# Side-chain changes in a nanobody designed against a putative zinc ribbon protein

The starting design was a 116-residue nanobody (VHH) modelled against a putative zinc ribbon domain-containing protein from Chloroflexota.

Target sequence: MTSPAAPVCQSCAMPMTKTEEHGTQADGSVHDEYCTYCYQKGAFVTPDQTMESMADFISSMIPAEAIPEGSDAAATARQTLADLKRWQ

Starting nanobody: QVQLQESGGGLVQPGGSLRLSCAASGDISSFYLSGWYRQSPGKQRELVATIISTAGKDHVYSVKGRFTISRENAKNAWYLQMNSLKPEDTGVYYCHAFRLFSPESWGQGTQVTVSS

Folding the sequences together gives this model.
Amino acid sequence: MTSPAAPVCQSCAMPMTKTEEHGTQADGSVHDEYCTYCYQKGAFVTPDQTMESMADFISSMIPAEAIPEGSDAAATARQTLADLKRWQ
Amino acid sequence: QVQLQESGGGLVQPGGSLRLSCAASGDISSFYLSGWYRQSPGKQRELVATIISTAGKDHVYSVKGRFTISRENAKNAWYLQMNSLKPEDTGVYYCHAFRLFSPESWGQGTQVTVSS
């Protein structure tokens, strides 16, 4: 039986492997599903963000040289994000 | 910021092989990019290979088929296997890492020299 992969943030898909990478609920306790960059003290840091703007942000951080020719990093990010709870 | 340290460089004859290692000071499981760049004298630093990790899946990219990149999360390390080395592969090889919401990290470099 293989262990599941580290949980990913349900807003930005960042893997959360340490407690401090998790976001916080209103009482300061650890949030199981969102990372600290997306969710703090019971609320999203950028509550008006769209899935498209998040996908664009993620893809813009990946150096173009690291992307195989003919692939579309923004489209891959959108497909990944579409399955996350925040955007459903 | 995570500290990165390369090892495994050295002098090798044409046709030979080397395996470079990048050791990180912390957990690498959250890295979006874990890669290798090189810089020859008088040239700009260029990408050699990288692993792109999204949503728990790794996508491997290598500029040359003679070079293979791999990552071991349990050891906080990734590697560049270089085969069939040519004099043009001579340069300083740097490991590179990037995670969301953080500045990218670079190692100090390890010299690879391919000469008869």
């Amino acid at each position: 039986m293989t262990s599941p992969a580290a949980p990913v943030c349900q807003s930005c898909a960042m893997p959360m492997t340490k407690t401090e990478e998790h976001g916080t609920q209103a009482d300061g306790s650890v949030h199981d599903e969102y990372c600290t960059y997306c969710y703090q003290k019971g609320a999203f840091v950028t509550p008006d963000q769209t899935m498209e703007s998040m996908a664009d942000f993620i893809s813009s951080m990946i150096p173009a040289e690291a992307i195989p020719e003919g692939s579309d990093a923004a489209a891959t990010a959108r497909q990944t994000l579409a399955d996350l709870k925040r955007w459903q | 910021q995570v500290q990165l340290q390369e090892s495994g460089g050295g002098l090798v004859q044409p046709g030979g092989s080397l395996r470079l290692s990048c050791a990180a000071s912390g957990d690498i499981s959250s890295f979006y990019l874990s890669g290798w760049y090189r810089q020859s004298p008088g040239k700009q630093r260029e990408l050699v290979a990288t692993i792109i990790s999204t949503a728990g899946k790794d996508h491997v990219y290598s500029v040359k088929g003679r070079f293979t990149i791999s990552r071991e999360n349990a050891k906080n390390a990734w590697y560049l296997q270089m085969n069939s080395l040519k004099p043009e592969d001579t340069g300083v090889y740097y490991c590179h890492a990037f995670r969301l919401f953080s500045p990218e990290s670079w190692g100090q470099g390890t010299q690879v020299t391919v000469s008869s």

Residues are numbered sequentially along each chain, not by an antibody scheme. All structures and binding effects described here were computed, and none was measured.

In CDR1, D27 and S29 lay against target K18 and T17, while Y32 packed on target I58 and hydrogen-bonded to the backbone of target C12. In CDR3, F98 met target M61, F101 met target C12, Y37 and F57, and R99 formed a salt bridge with target E21 and a hydrogen bond to target Y37. Framework L47 and Y61, with I52 of CDR2, covered target E65, A66 and P68.

Each round changed the parent, meaning the best design so far, and was compared with it.

## Round 1: S30D/F98M

S30D/F98M was predicted to stabilize the complex substantially and became the parent. In CDR3, M98 packed on target M61 as F98 had. In CDR1, S30 had only grazed target P15 and E21, and D30 put a negative charge near that glutamate, an unlikely source of gain. Binder Y32 acquired packing on target M61 and a hydrogen bond to the backbone of target I58, while R99 came near the like-charged target K18. Flexible methionine may have let the loops settle better, but this round did not separate the two changes.

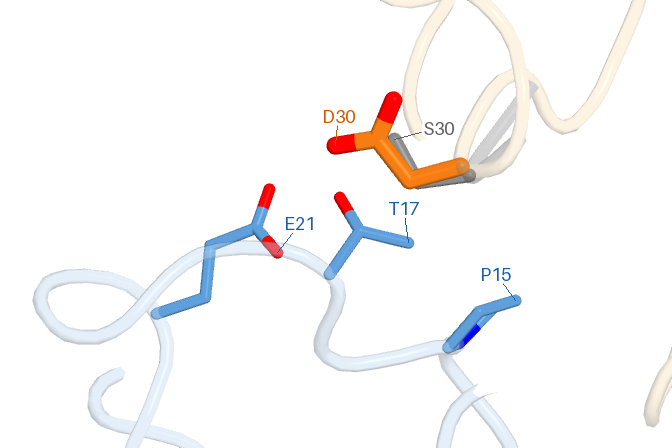
S30D near target P15, T17 and E21, with the old side chain in gray, the new one in orange and target residues in blue. Only one of the repeated predictions is pictured each time, with dashes for its possible hydrogen bonds; only those that persist from model to model count as bonds in the text.

## Round 2: D27Q/D30Y

The calculation strongly disfavored D27Q/D30Y, and the parent was retained. D27 had hydrogen-bonded to target T17, and D30 had sat near target E21. The variant had no reliable pose. Losing both CDR1 carboxylates or adding bulk could have been responsible.

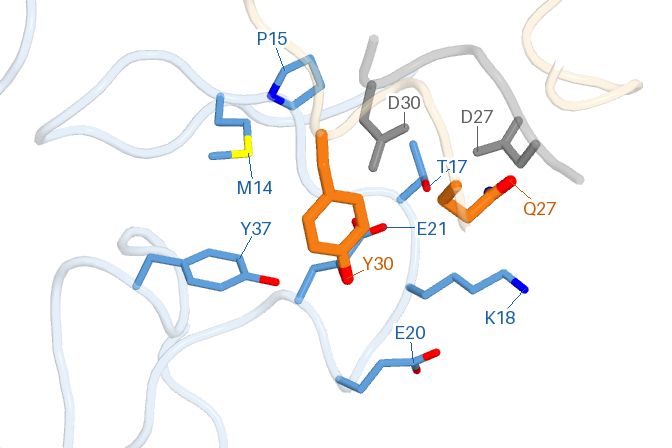
D27Q/D30Y with target residues including T17, K18 and E21.

## Round 3: F101L

F101L was much less likely to bind, by the model, and was dropped. The phenylalanine had packed on target C12, M14, Y37 and F57, whereas leucine gave no dependable placement of the nanobody. This patch of sulfur-containing and aromatic side chains apparently needed a broad, flat ring, and hydrophobicity alone was not enough.

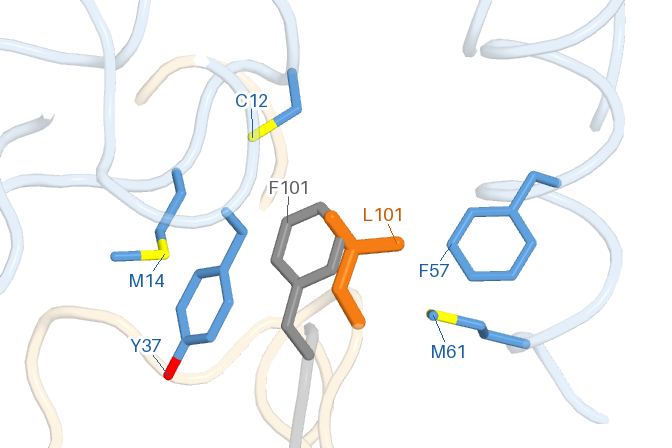
F101L with target C12, M14, Y37, F57 and M61.

## Round 4: D27Q/F101L

D27Q/F101L was also expected to be a far weaker binder and was discarded. It replaced both the hydrogen-bond partner of target T17 and the CDR3 ring, and its pose was uncertain. Since F101L alone had a similar effect, little could be learned about Q27.

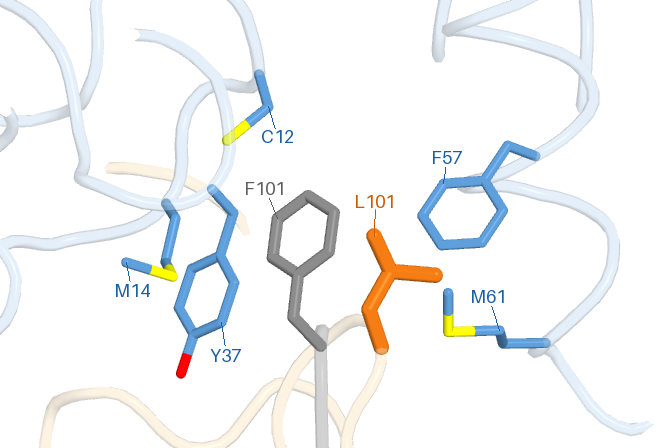
F101L, laid onto the parent's pose, with target C12, M14, Y37, F57 and M61.

## Round 5: S29L

S29L was computed to be unfavorable and was not kept. Serine had lightly brushed target P15 and T17, but leucine made no lasting contact. Although binder D30 gained packing on target P15, D27 lost its hydrogen bond to target T17 and Y32 lost contact with target I62. The larger side chain probably shifted CDR1 without finding a surface of its own.

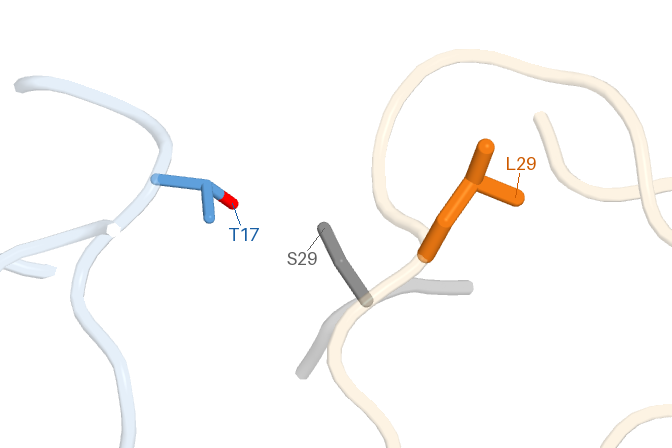
S29L beside target T17.

## Round 6: A55W

A55W left predicted binding essentially unchanged, so the parent stood. In CDR2, alanine had made marginal contact with target V8, A13 and T80, and tryptophan packed on target A13, M14 and P15. The site had room for a large ring, but the contacts did not explain why the extra packing brought no benefit.

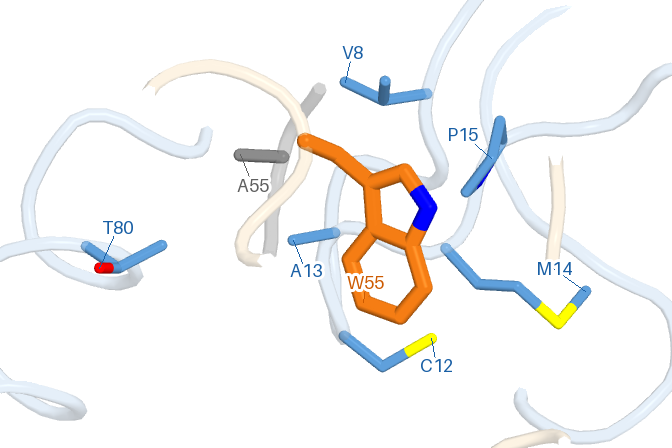
A55W with target V8, C12, A13, M14, P15 and T80.

## Round 7: T50D

T50D was predicted to destabilize the complex severely and was rejected. This CDR2 threonine had only skimmed target A66, yet aspartate left no credible pose. So slight a contact could not explain the loss. A charge may have been costly here, or threonine may have supported the nanobody's own structure.

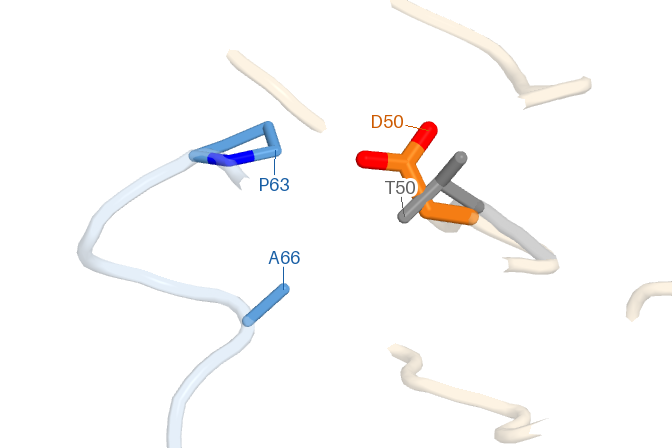
T50D, laid onto the parent's pose, with target P63 and A66.

## Round 8: Y32V

By the model, Y32V was far less likely to bind, and it was set aside. Tyrosine had packed on target I58, M61 and I62 and hydrogen-bonded to the I58 backbone. Valine, presumably too short to reach this surface, held no stable contact. Binder F101 also lost target M14, and new packing of A55 on target T80 did not compensate.

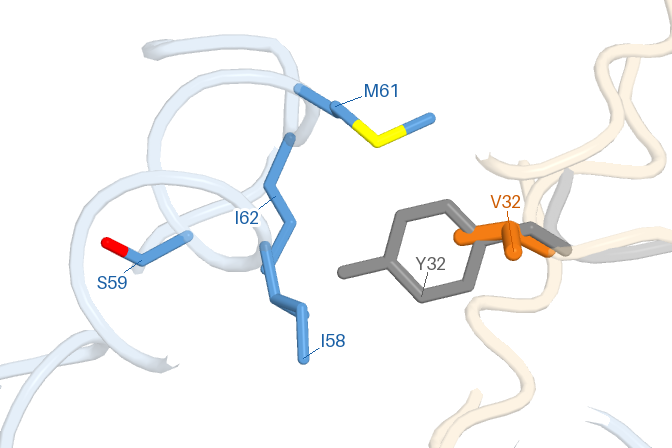
Y32V with target I58, S59, M61 and I62.

## Round 9: L33Y/L100H

L33Y/L100H was computed to be highly unfavorable and went no further. L33 in CDR1 had been at the fringe of target M61 and P63, while L100 in CDR3 had packed on target I58 and M61. The variant could not be placed reliably. Polar histidine may have suited that nonpolar surface poorly, or tyrosine may have crowded it.

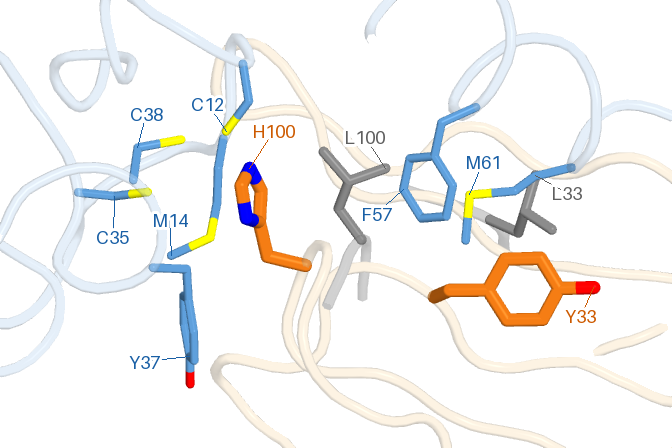
L33Y/L100H with target residues including Y37, F57 and M61.

## Round 10: S29N/T50S

S29N/T50S was heavily disfavored by the calculation, leaving the parent in place. S29 had made only glancing contact with target P15 and T17, as had T50 with target A66. These contacts did not explain why two modest changes left the pose unresolved. Both positions had been sensitive before, and either might have helped shape its loop.

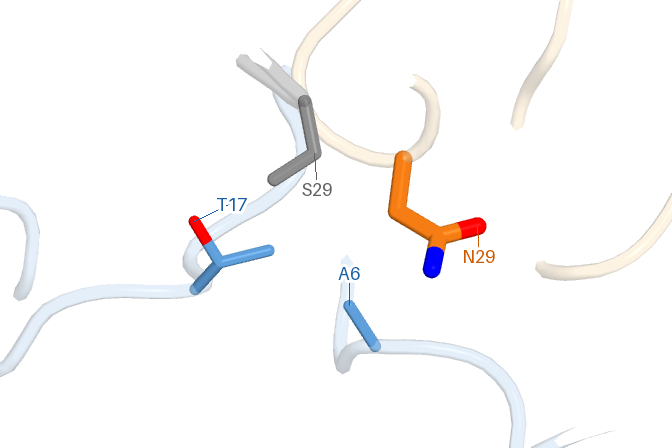
S29N with target A6 and T17.

## Round 11: A55P/M98F

A55P/M98F was expected to bind much more weakly and was not adopted. It put proline where alanine had bordered target V8, A13 and T80, and restored phenylalanine where methionine had packed on target M61. No trustworthy pose emerged, and this round alone could not tell which change was responsible.

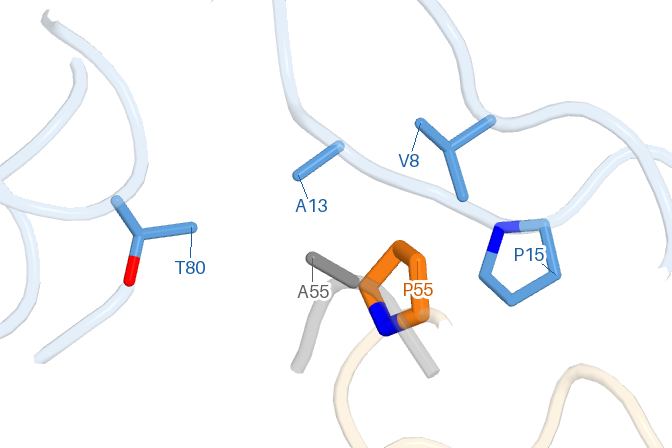
A55P, laid onto the parent's pose, with target V8, A13, P15 and T80.

## Round 12: T54I/F101D

A large destabilization of the complex was predicted for T54I/F101D, which was dropped. T54 in CDR2 had packed on target T80, and F101 on target C12, M14, Y37 and F57. The variant had no well-defined pose. A carboxylate against that largely nonpolar patch was the likelier cause, though T54I was not tested alone.

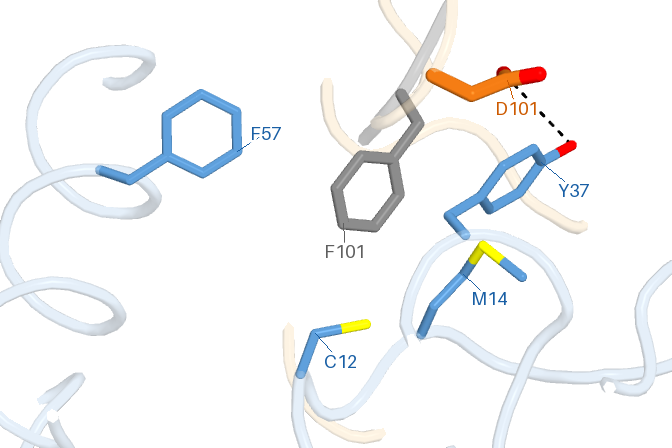
F101D with target C12, M14, Y37 and F57.

## Round 13: T54R/F101T

The model made T54R/F101T much less likely to bind, and the parent remained. With a long cation at the position facing target T80 and a small polar residue replacing the CDR3 ring, the pose was again uncertain. The result fitted a need for an aromatic residue at binder position 101 and left the effect of arginine unknown.

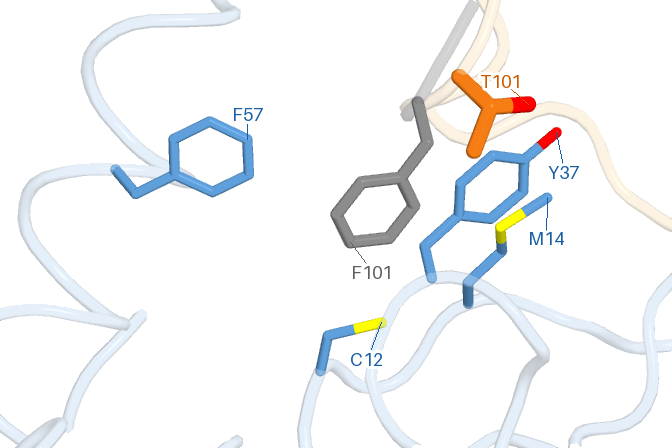
F101T with target C12, M14, Y37 and F57.

## Round 14: D30S/S34E

D30S/S34E was computed to be very unfavorable and was discarded. Serine replaced the like-charge approach to target E21 with a hydrogen bond, but binder D27 now lay near that glutamate. Binder F101 lost target M14 and gained target C38. Neither S34 nor E34 touched the target consistently, so any harm from the new glutamate was probably indirect, and the two changes could not be separated.

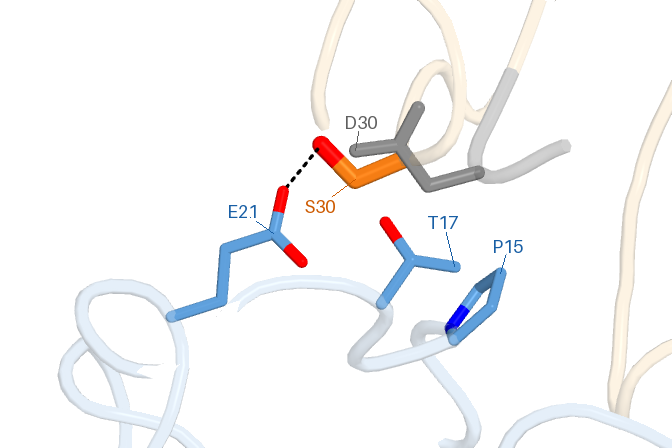
D30S with target P15, T17 and E21.

## Round 15: A55P

A55P alone was favored by the calculation and became the new parent. Proline turned alanine's marginal contacts with target V8, A13 and T80 into packing, and binder D30 gained a salt bridge with target K18. The compact ring may have fitted this site while stiffening CDR2. This variant differed from that of round 11 only at position 98, which implicated M98F in the earlier loss.

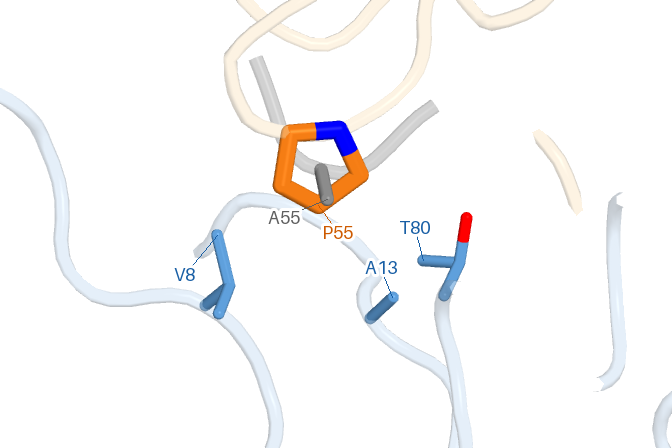
A55P with target V8, A13 and T80.

## Round 16: Y32F/F101Y/S102G

Y32F/F101Y/S102G was expected to be a stronger binder than its parent and was kept. F32 still packed on target I58, M61 and I62 without tyrosine's hydrogen bond, suggesting that the ring mattered more than the hydroxyl. Y101 retained packing on target C12, M14, Y37 and F57, and G102 gave up serine's faint contact with target Y37. Binder L33 gained packing on target P63, while L100 lost target M61. The gain could not be assigned to any one change.

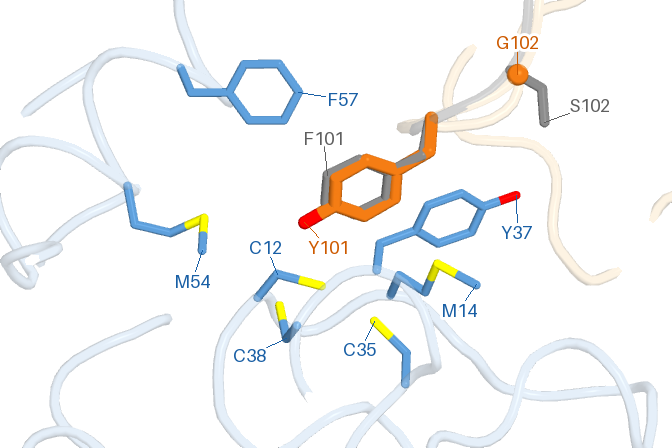
F101Y/S102G with target residues including C12, M14, Y37 and F57.

## The best design

The best design carried S30D/Y32F/A55P/F98M/F101Y/S102G. It was predicted to form a far more stable complex than the starting nanobody, with a confidently modelled interface.

Final nanobody: QVQLQESGGGLVQPGGSLRLSCAASGDISDFFLSGWYRQSPGKQRELVATIISTPGKDHVYSVKGRFTISRENAKNAWYLQMNSLKPEDTGVYYCHAMRLYGPESWGQGTQVTVSS

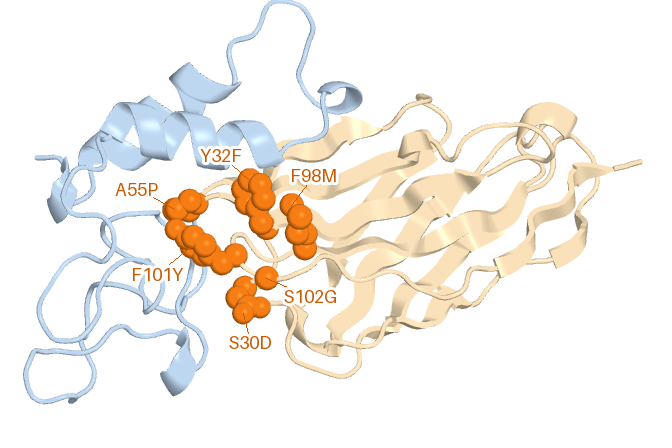
The final complex, with the target in pale blue, the nanobody in pale orange and side chains that differ from the start as orange spheres.

## What the target wants from a binder

The predictions favored a mostly hydrophobic interface built on aromatic rings at binder position 101, against target C12, M14, Y37 and F57, and position 32, against target I58, M61 and I62. Phenylalanine or tyrosine served at both. Between the rings, the best design placed L100 on target C12, F57 and I58, and methionine was preferred to phenylalanine at position 98 against target M61. Proline was favored at position 55, facing target V8, A13 and T80.

At the polar edge, the best design kept D27 hydrogen-bonded to target T17 and D30 paired with target K18, although neither was tested alone. The predictions argued against replacing either ring with a smaller, nonaromatic residue, enlarging S29 or changing T50, even though those last two residues scarcely touched the target.